# Tuning a minibinder against MobC

The target is the mobilisation protein MobC from an unclassified Sphingomonas, or possibly one domain of it. Its binding site is a long, mostly helical surface with both hydrophobic and charged side chains.

Target sequence: MPGQRGSETRQRQVMYTIRWSPEEAQRLEEIAAASGCGKADVLRRLIAYDHSRIIPTRELTQQIAAIGNNLNQIARSINQLRARADDRAASSGTLSQLQKAEGDFRHAYDEIVAIRTQMENWR

The starting binder has 65 residues and two helices: MSEEEREERIYELMFEAFDLFEELYFAYMEVIANGGRNVGELIERVNEARRRFARILQEIRELLR

Structures and outcomes here are computed rather than measured, so every verdict on binding is a prediction from a modeled interface. Each mutant is made from and compared with the reference, the best design so far.

## 1. I32V+N47S

Binder I32 rests against target L98, Q99 and E102, while binder N47 hydrogen-bonds to target N79. What happens when both shrink?

The pair is predicted to weaken binding. V32 only grazes target L95 and L98, and S47 loses the hydrogen bond, suggesting insufficient reach.

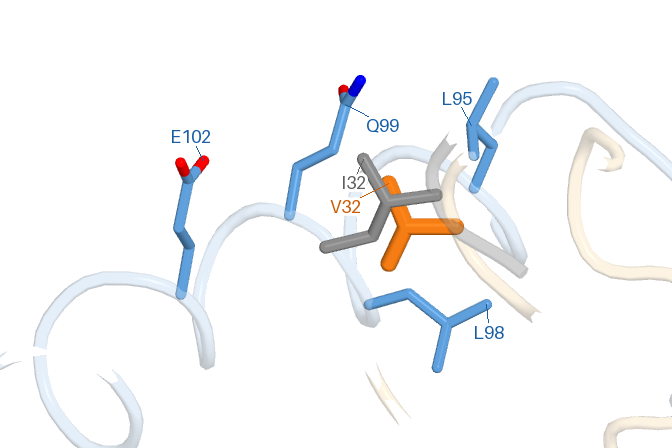
I32V near target L95, L98, Q99 and E102, with the old side chain gray, the new one orange and target residues blue. Here and below, any dashes link polar atoms that lie close in one sampled model; the description keeps to bonds found in a majority of the models.

## 2. I32Q+E44K

Binder E44 forms a salt bridge with target R82. What if its charge reverses while I32, beside target L98, turns polar?

The result is a predicted loss. Q32 hydrogen-bonds to target E102 but gives up its packing, and K44 makes no lasting contact, perhaps repelled by R82.

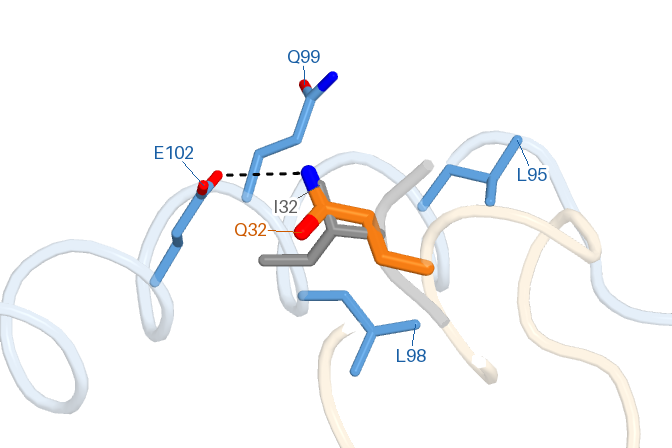
I32Q beside target L95, L98, Q99 and E102.

## 3. Y28K

Binder Y28 lies against target I78, L98 and F105 and hydrogen-bonds to the L98 backbone. Can lysine stand in?

This mutant is far less likely to bind, by the model, and cannot be placed reliably. A flexible, charged chain probably makes a poor substitute for a ring among hydrophobic neighbors.

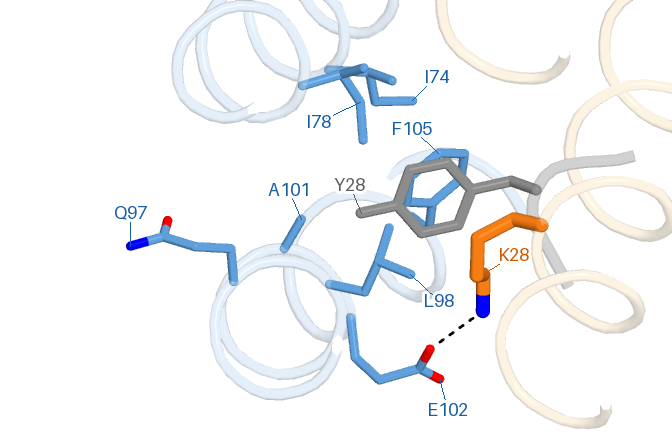
Y28K among target I78, L98 and F105.

## 4. R61D

Binder R61 only brushes target T61 and A65. Does reversing its charge matter?

Predicted binding is about the same, and the reference stays. D61 has no stable contact, so this position seems peripheral.

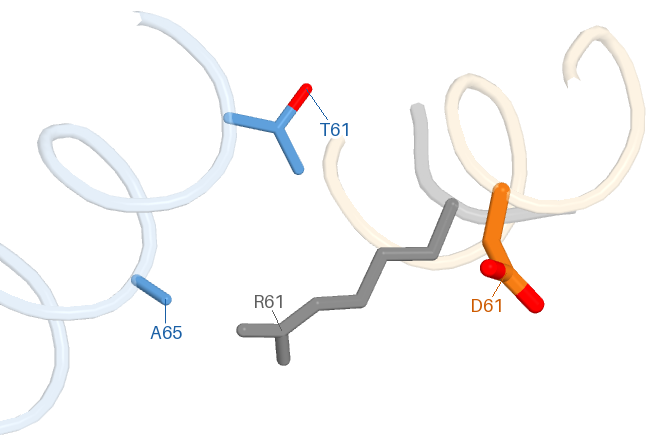
R61D near target T61 and A65.

## 5. Y28A+I60L

Binder Y28 meets target I78, L98 and F105, and binder I60 meets target T61. How do alanine and leucine fare there?

They bring a large predicted loss, with no dependable binding arrangement. Removing the ring is the likelier cause, though the mutations are not separated.

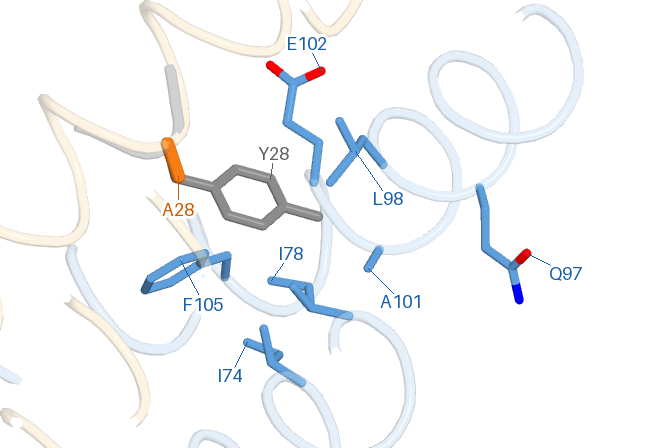
Y28A, overlaid on the earlier design's pose, near target I78, L98 and F105.

## 6. G40N+E44D

Binder G40 has no regular partner, while E44 pairs with target R82. What comes of adding an amide and shortening the acid?

The pair is predicted to strengthen binding and becomes the reference. D44 keeps the salt bridge, N40 brushes R82, and binder I32 and I43 gain target L95 and N79, respectively. The helices may seat better, but neither mutation can take sole credit.

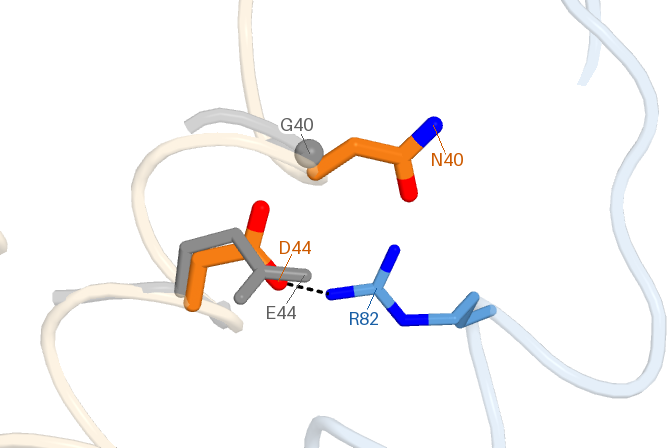
G40N+E44D beside target R82.

## 7. F15L+I43L

Binder F15 covers target R116, M119 and E120, and binder I43 meets target I78, N79 and R82. Can leucine serve at both positions?

The model predicts a much less stable complex. L43 keeps those partners, but L15 merely skims R116, and the binder's D44 salt bridge disappears. Lost aromatic surface plausibly contributes.

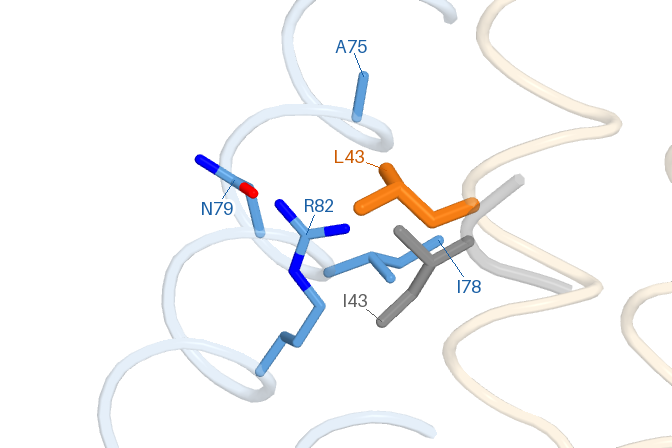
I43L among target A75, I78, N79 and R82.

## 8. V31I

Binder V31 lightly touches target L98. What does one more carbon do?

It is predicted to weaken binding. I31 grazes target I78 and L81, while binder F26 loses target Y109 and binder I43 loses target N79. The added bulk may nudge the helices out of position.

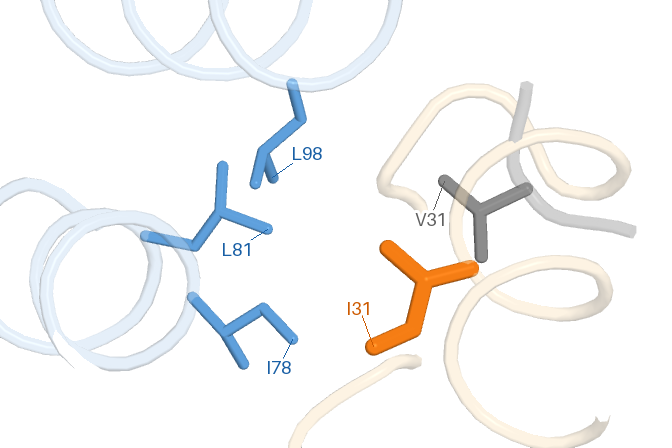
V31I near target I78, L81 and L98.

## 9. I32D+N40D

Binder I32 contacts target L95, L98 and E102, and binder N40 brushes target R82. How are two aspartates received?

Binding becomes far less likely, by the model, and no trustworthy placement emerges. A carboxylate beside the leucines and acidic E102 is a plausible culprit.

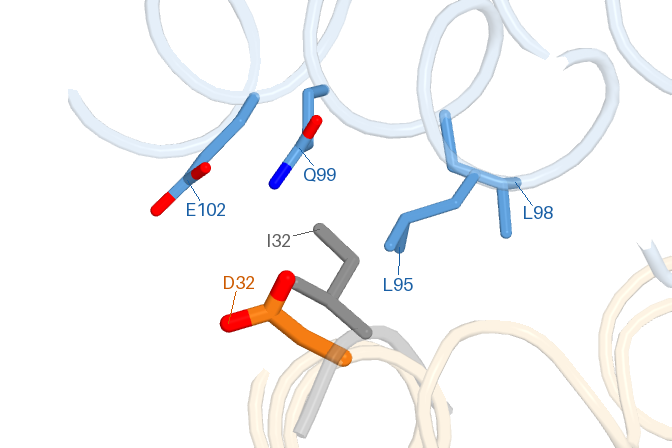
I32D, overlaid on the earlier design's pose, near target L95, L98 and E102.

## 10. L57I

Binder L57, on the second helix, sits against target A65. Does moving its branch point make a difference?

Yes, it gives a predicted gain and is carried forward. I57 reaches target I64 as well as A65, suggesting a better hydrophobic fit, even though binder Y28 and R50 lose target I78 and A75, respectively.

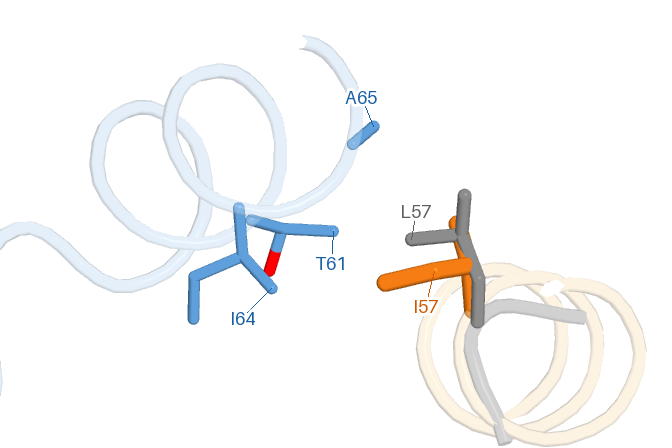
L57I beside target T61, I64 and A65.

## 11. Y28H+R50A

Binder Y28 engages target L98 and F105, while binder R50 skims target L71, N72 and A75. What follows from a smaller ring and a methyl group?

A large predicted loss follows. Yet H28 keeps its partners and backbone hydrogen bond, and A50 meets target L71. Binder V46 loses target I78, but the contacts do not explain so steep a drop.

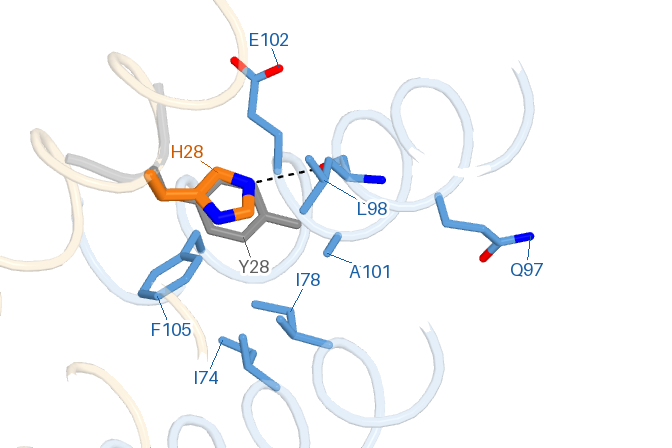
Y28H among target L98, E102 and F105.

## 12. Y11V+Y25T

Binder Y11 touches target I55 and M119, and binder Y25 lies along target F105, R106 and Y109. Can small branched residues replace both?

Together they are predicted to destabilize the complex. V11 trades I55 for target R123, and T25 loses R106. Reduced surface coverage may be responsible.

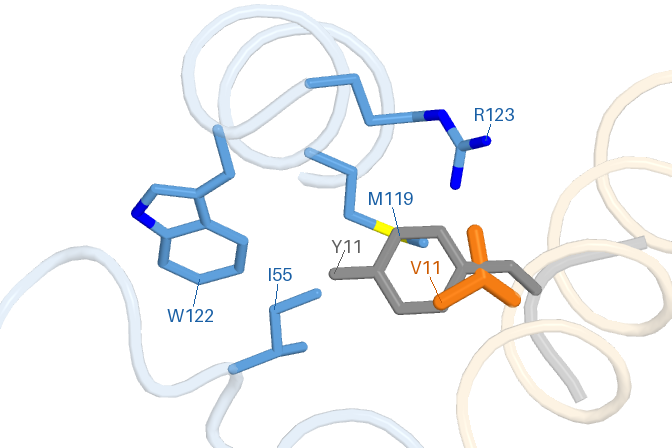
Y11V near target I55, M119 and R123.

## 13. F18R

Binder F18 nestles among target I64, I112, I115, R116 and M119. How does arginine do here?

Predicted binding weakens sharply. R18 holds no lasting contact and the binder shifts, probably because a positive charge suits neither the hydrophobic patch nor target R116.

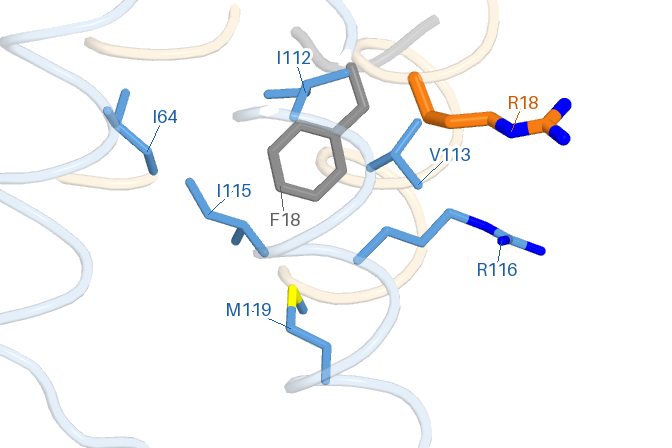
F18R among target I64, I112, I115, R116 and M119.

## 14. A54N

Binder A54 has no consistent target contact. Does an amide change anything?

The prediction is essentially unchanged, and alanine stays. N54 just reaches target N72, apparently too lightly to matter.

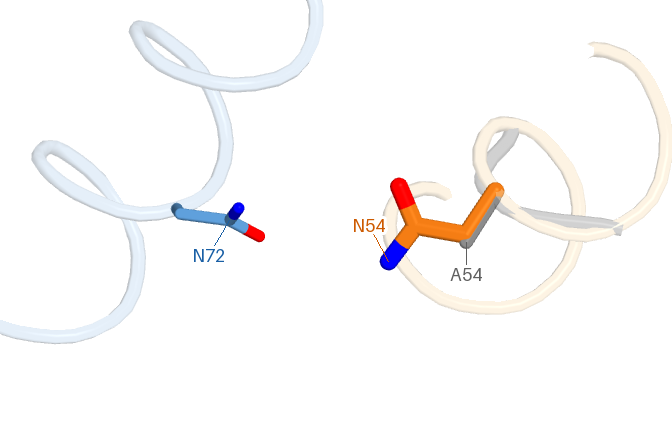
A54N near target N72.

## 15. I32H+N38H

Binder I32 meets target L95, L98, Q99 and E102, while N38, in the binder's loop, grazes target R88. What do two histidines bring?

They bring a large predicted loss. H38 still grazes R88, but H32 loses L98 and only skims the others. A polar ring likely fits this patch less well than isoleucine.

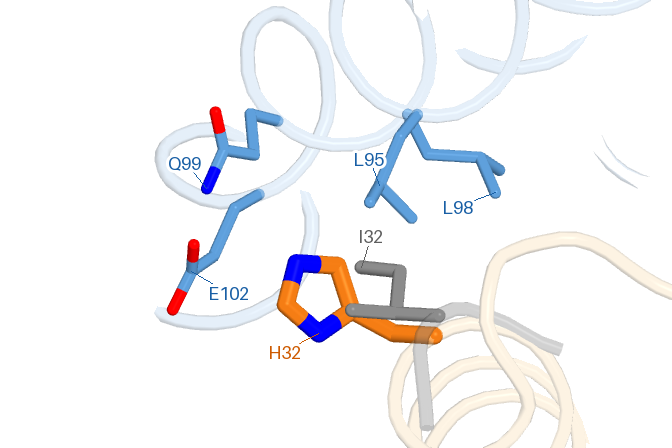
I32H beside target L95, L98, Q99 and E102.

## 16. F15L+F18N

Binder F15 and F18 share target R116 and M119, and F18 also reaches target I64, I112 and I115. What if both rings go?

The mutant is much less likely to bind, by the model. Both new residues contact only R116. N18 hydrogen-bonds to it, which seemingly cannot repay the lost hydrophobic burial.

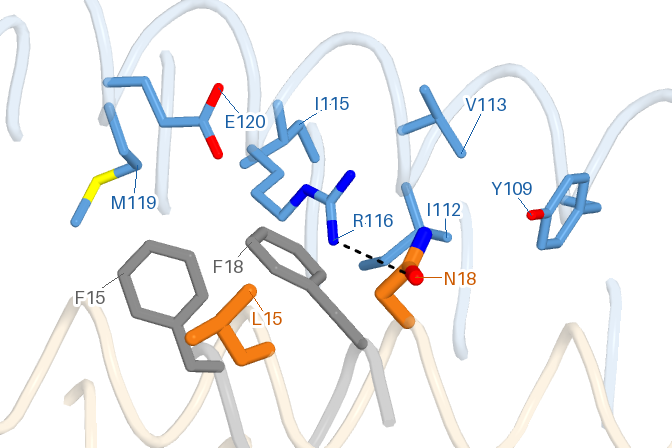
F15L+F18N near target I112, I115, R116 and M119.

## 17. F53K+L64K

Binder F53 faces target I64, G68 and L71, and binder L64 lies by target T57, R58 and T61. Can lysines take over?

The pair is predicted to destabilize the complex greatly, leaving its geometry uncertain. Burying a charge at position 53 may be costly, though L64K could contribute.

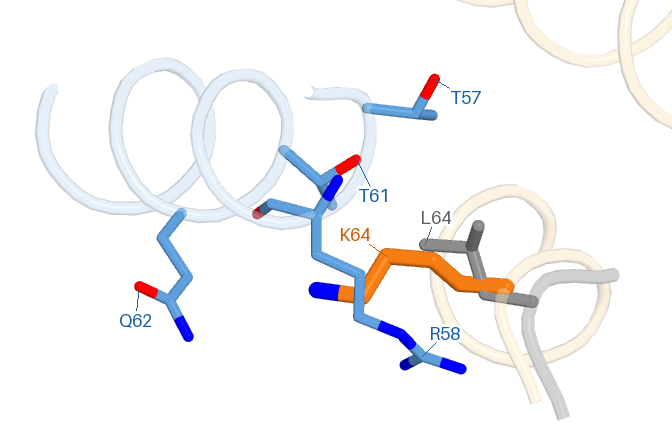
L64K, overlaid on the earlier design's pose, near target T57, R58 and T61.

## 18. Y11V+F53W

Binder Y11 touches target I55 and M119, and binder F53 meets target I64, G68 and L71. What if the first shrinks and the second grows?

This is a predicted gain, and the mutant becomes the reference. W53 adds target I67, V11 keeps M119, and binder E7 picks up I55. The broader ring may fill the space better, but neither mutation is tested alone.

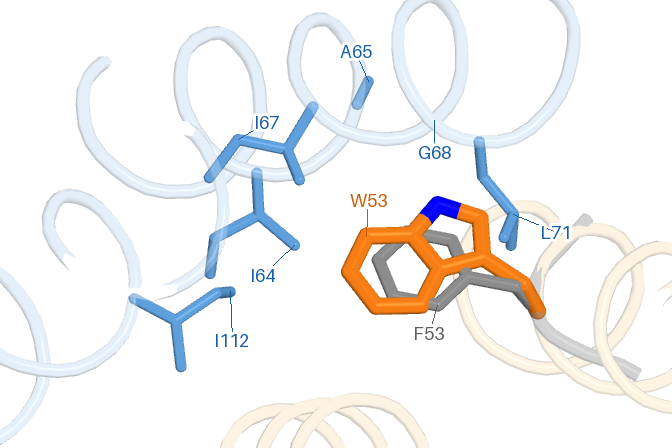
F53W among target I64, I67, G68 and L71.

## 19. M14F

Binder M14 lies among target T57, L60, T61, I64 and M119. How does a rigid ring compare?

Predicted binding stays about level, so methionine remains. F14 keeps the same partners, suggesting that either hydrophobic shape fits.

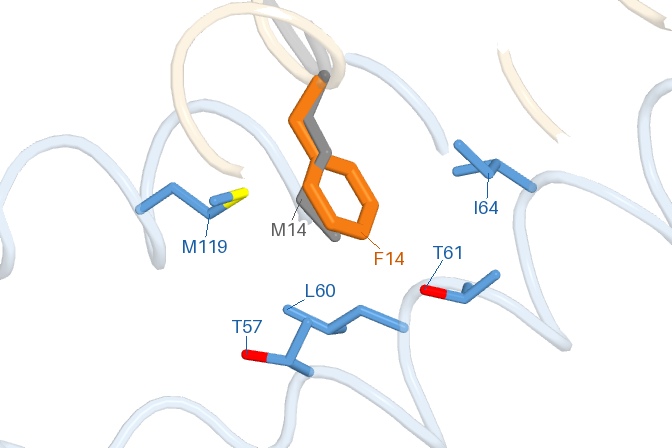
M14F among target T57, L60, T61, I64 and M119.

## What MobC wants from a binder

The best design carries Y11V+G40N+E44D+F53W+L57I and is far more likely to bind than the start, by the model, with a confidently predicted interface.

Final sequence: MSEEEREERIVELMFEAFDLFEELYFAYMEVIANGGRNVNELIDRVNEARRRWARIIQEIRELLR

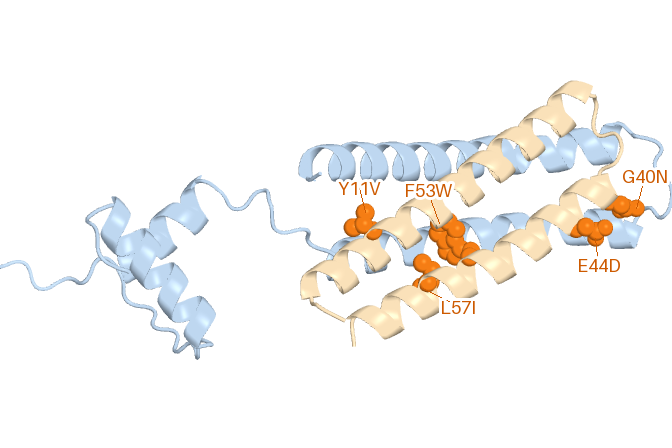
The final complex, with the target pale blue, the binder pale orange and side chains that differ from the start as orange spheres.

On the binder's first helix, the predictions favor an aromatic stripe. The clearest cases are F18, against target I112, I115 and M119, and Y28, against target L98 and F105. Paired mutations also support keeping binder F15, Y25 and aliphatic I32, while position 14 accepts methionine or phenylalanine. Binder F21 is well embedded but untested.

On the second helix, they favor I57 beside target I64 and A65, a large aromatic at 53 (tryptophan, together with V11), and N40 with acidic D44 near target R82. Binder positions 54 and 61 tolerate the substitutions tried.

The predictions argue against charging or shrinking the central hydrophobic side chains, adding bulk at binder position 31, or trading broad nonpolar contact for a hydrogen bond.